Biochemist: The target is a PadR transcription regulator N-terminal domain-containing protein from Actinomycetota: MRLTLQVQLTLRAMLDELDRELYGLELVEATGLPPGTIYPIMARLESAGWVSSRWEEIGQEAKGRPRRRYYRLCSGGIVQARAALASSDARRQARARGPIGDVLPGATG

The starting nanobody, numbered sequentially, is: QVQLVESGGGLVQAGGSLRLSCAASGSPISSYNTGWYRQAPGKQRELVAAILRSGETVYADSVKGRFTLSRDNAKNTVYLQMNSLKPEDTAVYYCEVWYGRDYWGQGTQVTVSS

Modelled complex:
Amino acid sequence: MRLTLQVQLTLRAMLDELDRELYGLELVEATGLPPGTIYPIMARLESAGWVSSRWEEIGQEAKGRPRRRYYRLCSGGIVQARAALASSDARRQARARGPIGDVLPGATG
Amino acid sequence: QVQLVESGGGLVQAGGSLRLSCAASGSPISSYNTGWYRQAPGKQRELVAAILRSGETVYADSVKGRFTLSRDNAKNTVYLQMNSLKPEDTAVYYCEVWYGRDYWGQGTQVTVSS
């Protein structure tokens, strides 16, 4: 799978939140990317087997909002994502960043 | 700020074992996800195994069943126990932590002879 900058930003956001599942709006907020970009990326990652998803339980729907679709990286997805990001960082100084904007000083692989 | 120092590398016969250590200073290692990577000459750096902040572990298919991660918070160290070593495991092994920011160690050489 090709890792565009937008895919890299999304993976970084997910790799920082491995303790929990994330839904689309959280990914939008973490990456600064719009839903029209996030949801196609998540579909591609799921099709590649890097991400899995589940729908929110029906009881949560009774709270007067649409059901959320929750995403998480699969074990193989974590392995693949870290390898791909490490390769991308090796060819440039500026790395894809979430809203916090992390930068590795002079890091090259 | 986290500094990482790898140790435990060396020369070992195929079928043998090594234990790599990644000792952290500056912050608790349990505050980060910790990954071990390897890079053989002429190859891309690959993730071998990771222990997450939760304590959950993930492994590359090539090492599943042979390598085991553990974390000792009192010693601020992550260990990679490598058993049933093969010549294909020969590489420089790097420790890395991530959570918001990434920090890398300097690497330790593992050489597996037949």

Structural biologist: Every structure and outcome here is a computational prediction about the interface, not a measurement.

Biochemist: The first mutant combines N33L and R53E. Asn33 in CDR1 grazes target Leu15 and Leu18, while Arg53 in CDR2 forms a salt bridge with target Asp19. Would the pair be expected to raise or lower binding?

Structural biologist: Lower it sharply, most likely. No reliable complex emerges. Glutamate would face Asp19 with a like charge, though N33L may also contribute.

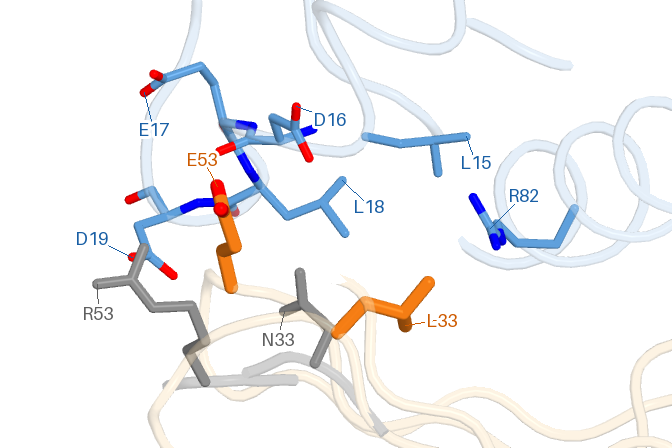
R53E and N33L overlaid on the parent's pose near target Leu15, Leu18 and Asp19, with old side chains gray, new ones orange and target residues blue. Throughout, dashed lines are the polar contacts of just the one model drawn; the text goes by what most predictions agree on, which may be fewer bonds.

Biochemist: True or false: N33Q alone, at that light contact with target Leu15 and Leu18, strengthens predicted binding.

Structural biologist: False; predicted binding gets much weaker, with no dependable placement. The amide remains, so its extra length may matter, but such faint contacts hardly explain the loss.

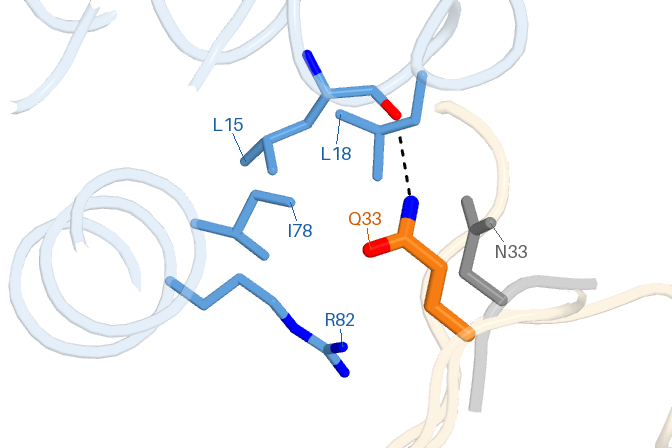
N33Q beside target Leu15 and Leu18.

Biochemist: Next come R53K and W98L. Arg53 pairs with target Asp19; Trp98 in CDR3 lies against target Leu15 and Arg82 and hydrogen-bonds to Leu15's backbone. Tell me plainly whether they help or harm.

Structural biologist: They harm predicted binding greatly, leaving the docking uncertain. Lysine keeps the charge, whereas leucine loses the broad indole ring and its hydrogen-bond donor. I suspect W98L, but it isn't isolated.

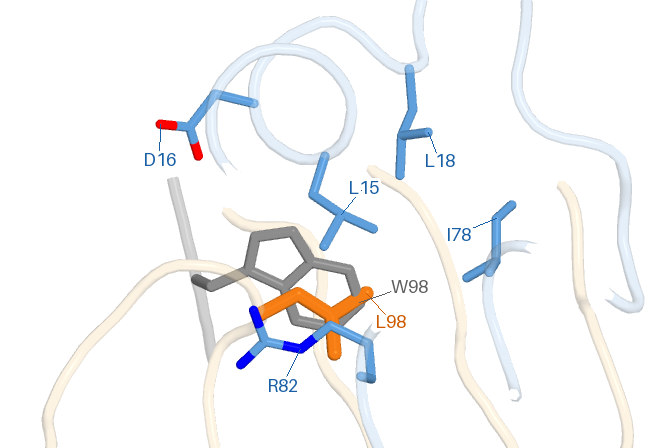
W98L overlaid on the parent's pose near target Leu15 and Arg82.

Biochemist: Val58 in CDR2 rests on target Ser75. Tell me what V58T does to predicted affinity.

Structural biologist: It lowers it substantially. Threonine only brushes Ser75. The shapes are similar, so trading a methyl for a hydroxyl probably costs nonpolar packing.

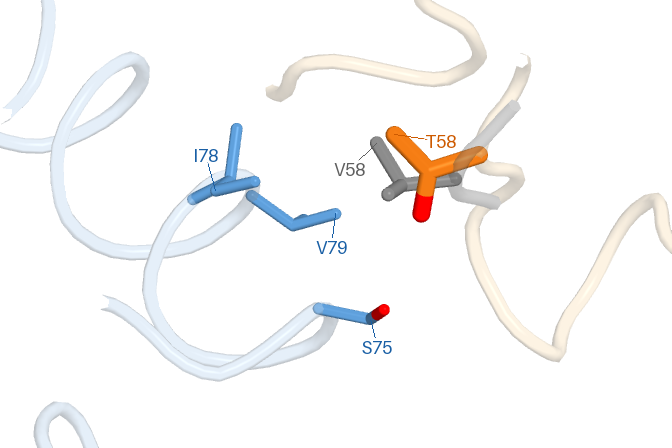
V58T beside target Ser75, Ile78 and Val79.

Biochemist: Relative to the parent, would V58Y, at the same contact with target Ser75, be expected to raise or lower binding?

Structural biologist: Lower it markedly, most likely. The nanobody finds no convincing position. Tyrosine may be too large to fit against this helix.

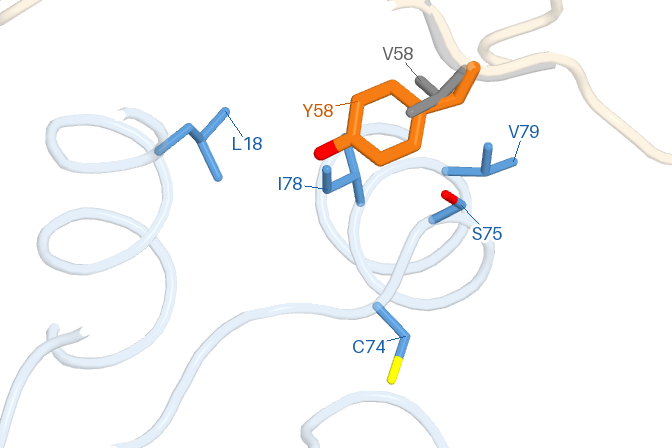
V58Y overlaid on the parent's pose near target Ser75, Ile78 and Val79.

Biochemist: In CDR3, Arg101 has no lasting target contact, while Asp102 forms salt bridges with target Arg12 and Arg82, close to the like-charged target Asp89. True or false: R101K with D102G strengthens predicted binding.

Structural biologist: False; predicted binding falls steeply, and the arrangement is unresolved. Glycine removes the charge and may loosen the loop, though the two mutations can't be separated.

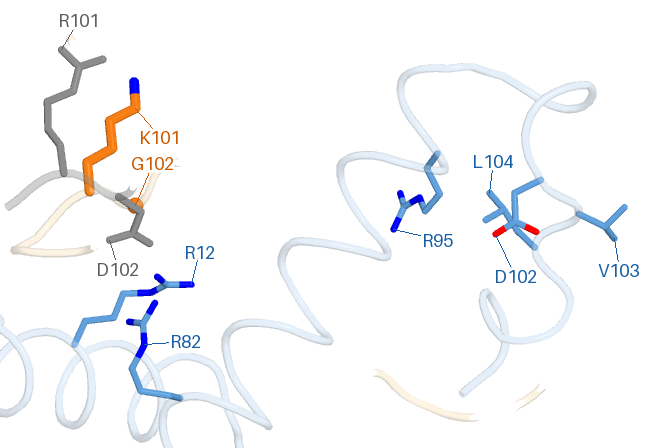
D102G and R101K with target Arg12 and Arg82.

Biochemist: Glu96 in CDR3 also forms a salt bridge with target Arg82. Does E96D help or harm?

Structural biologist: It helps predicted binding, and this mutant becomes the parent. Aspartate keeps the bridge, so the contacts don't explain the gain. Perhaps the shorter side chain holds its charge in place with less flexibility.

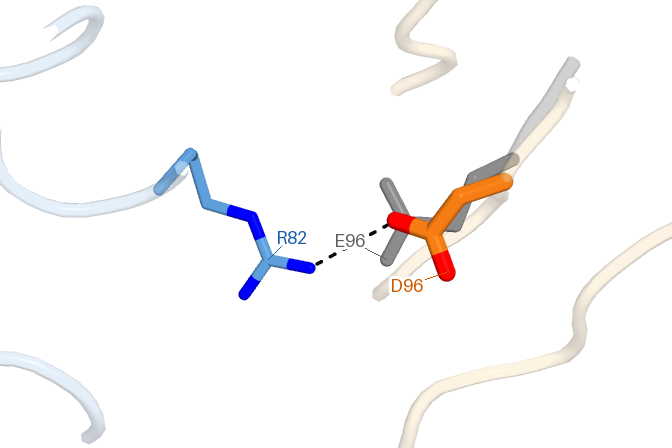
E96D beside target Arg82.

Biochemist: Ser31 in CDR1 makes no consistent contact, and Tyr99 in CDR3 leans on target Asp16. Tell me what S31T with Y99R does to predicted affinity.

Structural biologist: It lowers it. Thr31 stays out of contact, and Arg99 merely skims Asp16 despite their opposite charges. The nanobody's Arg53 regains its bridge to target Asp19, but that may not repay the lost ring packing.

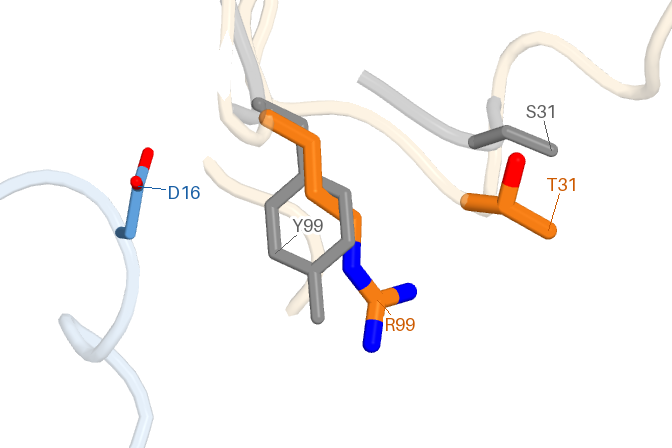
Y99R and S31T with target Asp16.

Biochemist: Tyr59 in CDR2 lightly touches target Val79, and the backbone of Gly100 in CDR3 hydrogen-bonds to target Asp16. Would Y59W with G100Y be expected to raise or lower binding?

Structural biologist: Raise it, most likely, and both carry forward into the new parent. Tyr100 keeps the backbone bond, settles against Asp16 and adds a hydrogen bond to target Glu17. The nanobody's Arg53 also bridges to target Asp19. Trp59 still only grazes Val79, so Tyr100 looks the likelier contributor, though neither is tested alone.

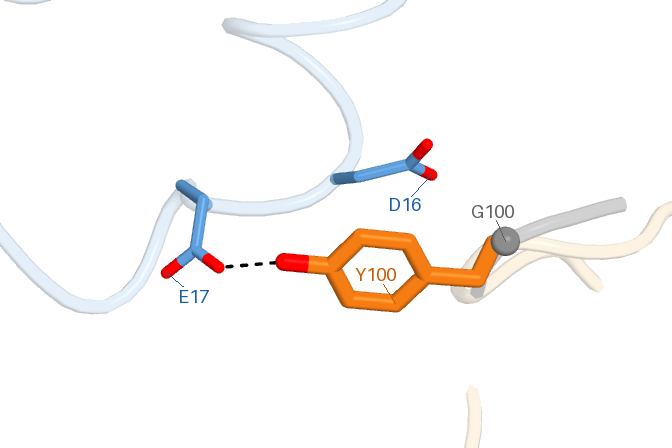
G100Y beside target Asp16 and Glu17.

Biochemist: Trp98 contacts target Leu15 and Arg82, and Asp102 pairs with target Arg12 and Arg82. True or false: W98E with D102F strengthens predicted binding.

Structural biologist: False; predicted binding is far weaker, with no trustworthy pose. Glutamate might suit arginine, but it cannot replace the indole's packing or donate its hydrogen bond, and phenylalanine forms no salt bridges.

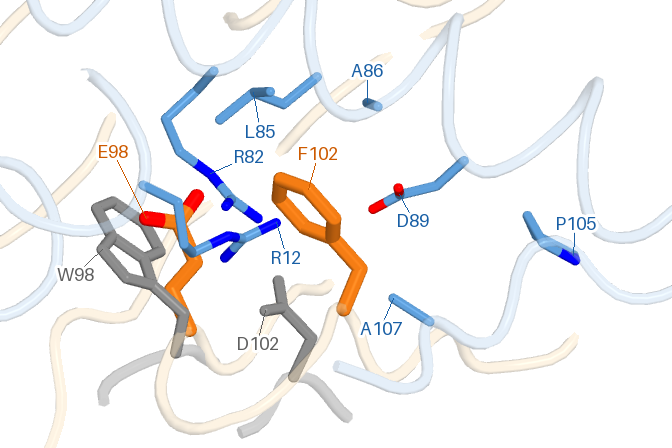
W98E and D102F overlaid on the parent's pose near target Arg12 and Arg82.

Biochemist: Val58 now nestles against target Ser75, Ile78 and Val79, while Tyr103 in CDR3 has no stable contact. Does V58L with Y103D help or harm?

Structural biologist: It harms predicted binding badly, and the complex is poorly defined. Leucine is nonpolar but branches differently and may fit poorly. Alternatively, losing Tyr103 could unsettle the loop.

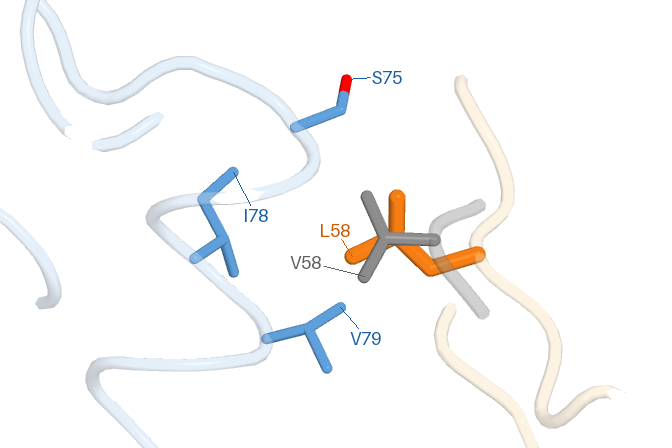
V58L beside target Ser75, Ile78 and Val79.

Biochemist: In CDR2, Leu52 sits against target Leu18 and Ser54 brushes target Asp19. Tell me what L52F with S54L does to predicted affinity.

Structural biologist: It lowers it sharply; no clear binding mode appears. Phenylalanine may crowd Leu18, or the new leucine may be unwelcome beside charged Asp19.

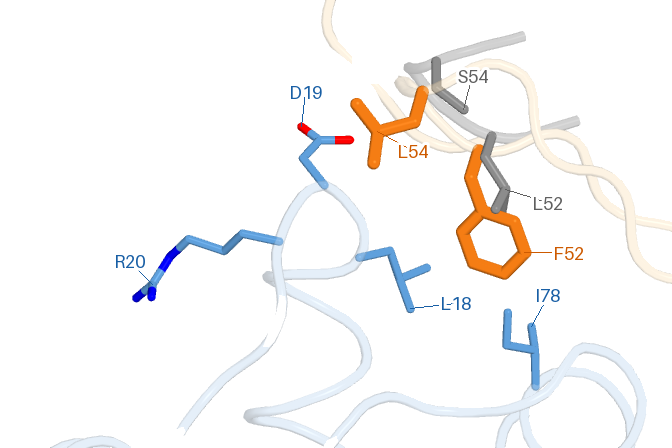
L52F and S54L overlaid on the parent's pose near target Leu18 and Asp19.

Biochemist: Asp96 pairs with target Arg82, and Tyr100 engages target Asp16 and Glu17. Would D96F with Y100M be expected to raise or lower binding?

Structural biologist: Lower it greatly, most likely, with the placement left uncertain. Phenylalanine removes the charge facing Arg82, and methionine has neither tyrosine's ring nor its hydroxyl. Either could matter.

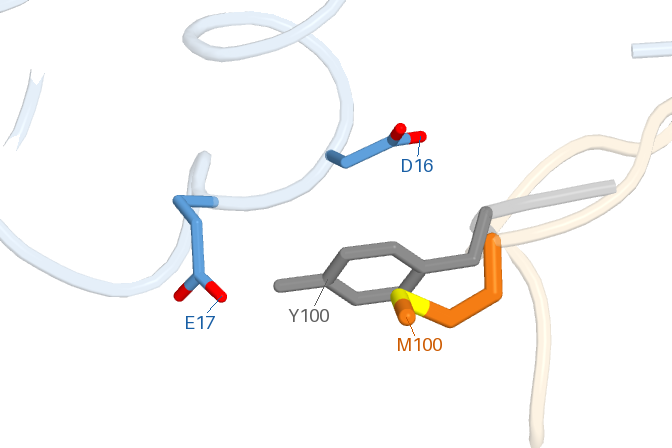
Y100M overlaid on the parent's pose near target Asp16 and Glu17.

Biochemist: Val58 contacts target Ser75, Ile78 and Val79; Asp102 bridges target Arg12 and Arg82. True or false: V58H with D102I strengthens predicted binding.

Structural biologist: False; predicted binding is essentially unchanged, so the parent stays. His58 hydrogen-bonds to Ser75 and lies against it and Ile78. Ile102 loses both bridges and just grazes target Arg82 and Asp89, while the nanobody's Trp104 gains contact with Asp89. Gains may offset losses; evidently those bridges aren't indispensable, nor is every polar residue excluded from position 58.

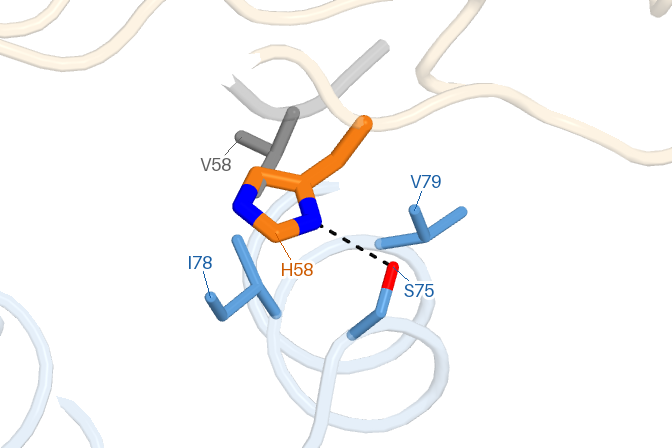
V58H beside target Ser75, Ile78 and Val79.

Biochemist: Leu52 rests on target Leu18. Does L52K help or harm?

Structural biologist: It harms predicted binding severely, and no credible pose results. A charged side chain probably suits this hydrophobic contact poorly.

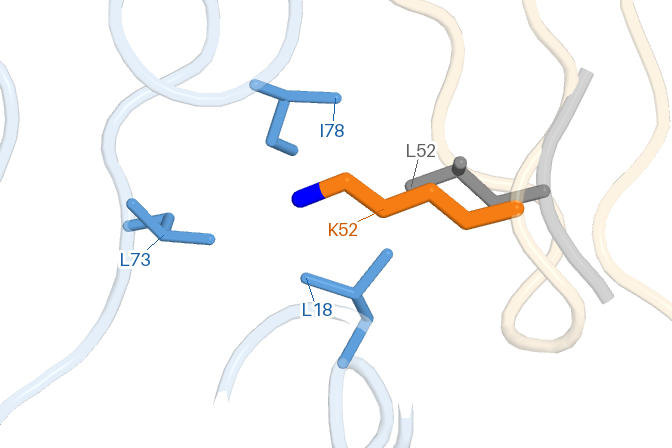
L52K overlaid on the parent's pose near target Leu18 and Ile78.

Biochemist: Asp96 holds its salt bridge with target Arg82. Tell me what D96T does to predicted affinity.

Structural biologist: It lowers it drastically, without a settled complex. Threonine is small and polar but neutral. Since both acids support the interface, negative charge seems to be what this position needs.

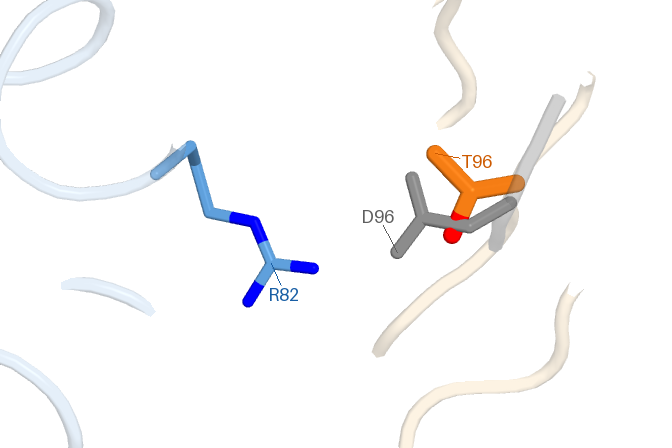
D96T beside target Arg82.

Biochemist: Which design comes out best overall?

Structural biologist: The one carrying E96D, Y59W and G100Y, predicted to bind far better than the start, with a confidently modelled interface: QVQLVESGGGLVQAGGSLRLSCAASGSPISSYNTGWYRQAPGKQRELVAAILRSGETVWADSVKGRFTLSRDNAKNTVYLQMNSLKPEDTAVYYCDVWYYRDYWGQGTQVTVSS

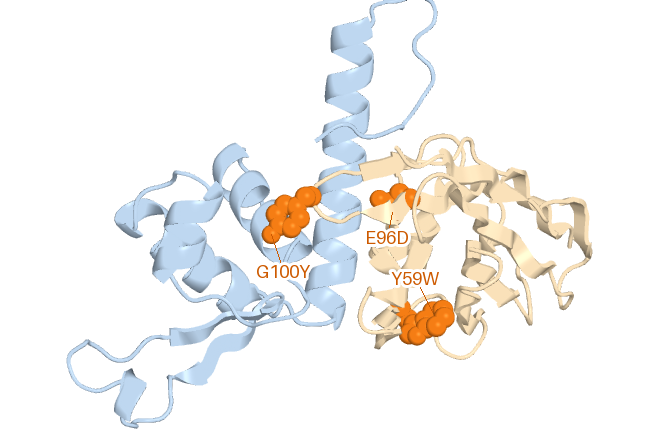
The final complex, with the target pale blue, the nanobody pale orange and side chains differing from the start as orange spheres.

Biochemist: So what does this target want from a binder?

Structural biologist: The predictions favor surrounding target Arg82 with acidic and nonpolar groups. The nanobody supplies Asp96, which outperforms glutamate, and Asp102, which also reaches target Arg12. Trp98 and framework Tyr37 and Leu47 pack around Arg82, with Tyr37 adding a hydrogen bond and joining Trp104 against target Ala86.

Along target residues 15 to 17, they favor aromatics: Trp98 on Leu15, Tyr99 on Asp16, and Tyr100 on Asp16 and Glu17. In CDR2, they favor Leu52 against target Leu18, Arg53 opposite target Asp19, and compact Val58 against target Ser75, Ile78 and Val79, where histidine is tolerated alongside D102I.

Single mutations argue against threonine at nanobody position 96, lysine at 52, glutamine at 33, and threonine or tyrosine at 58. Replacing Trp98 or Arg53 also looks risky, although that evidence comes only from paired mutations.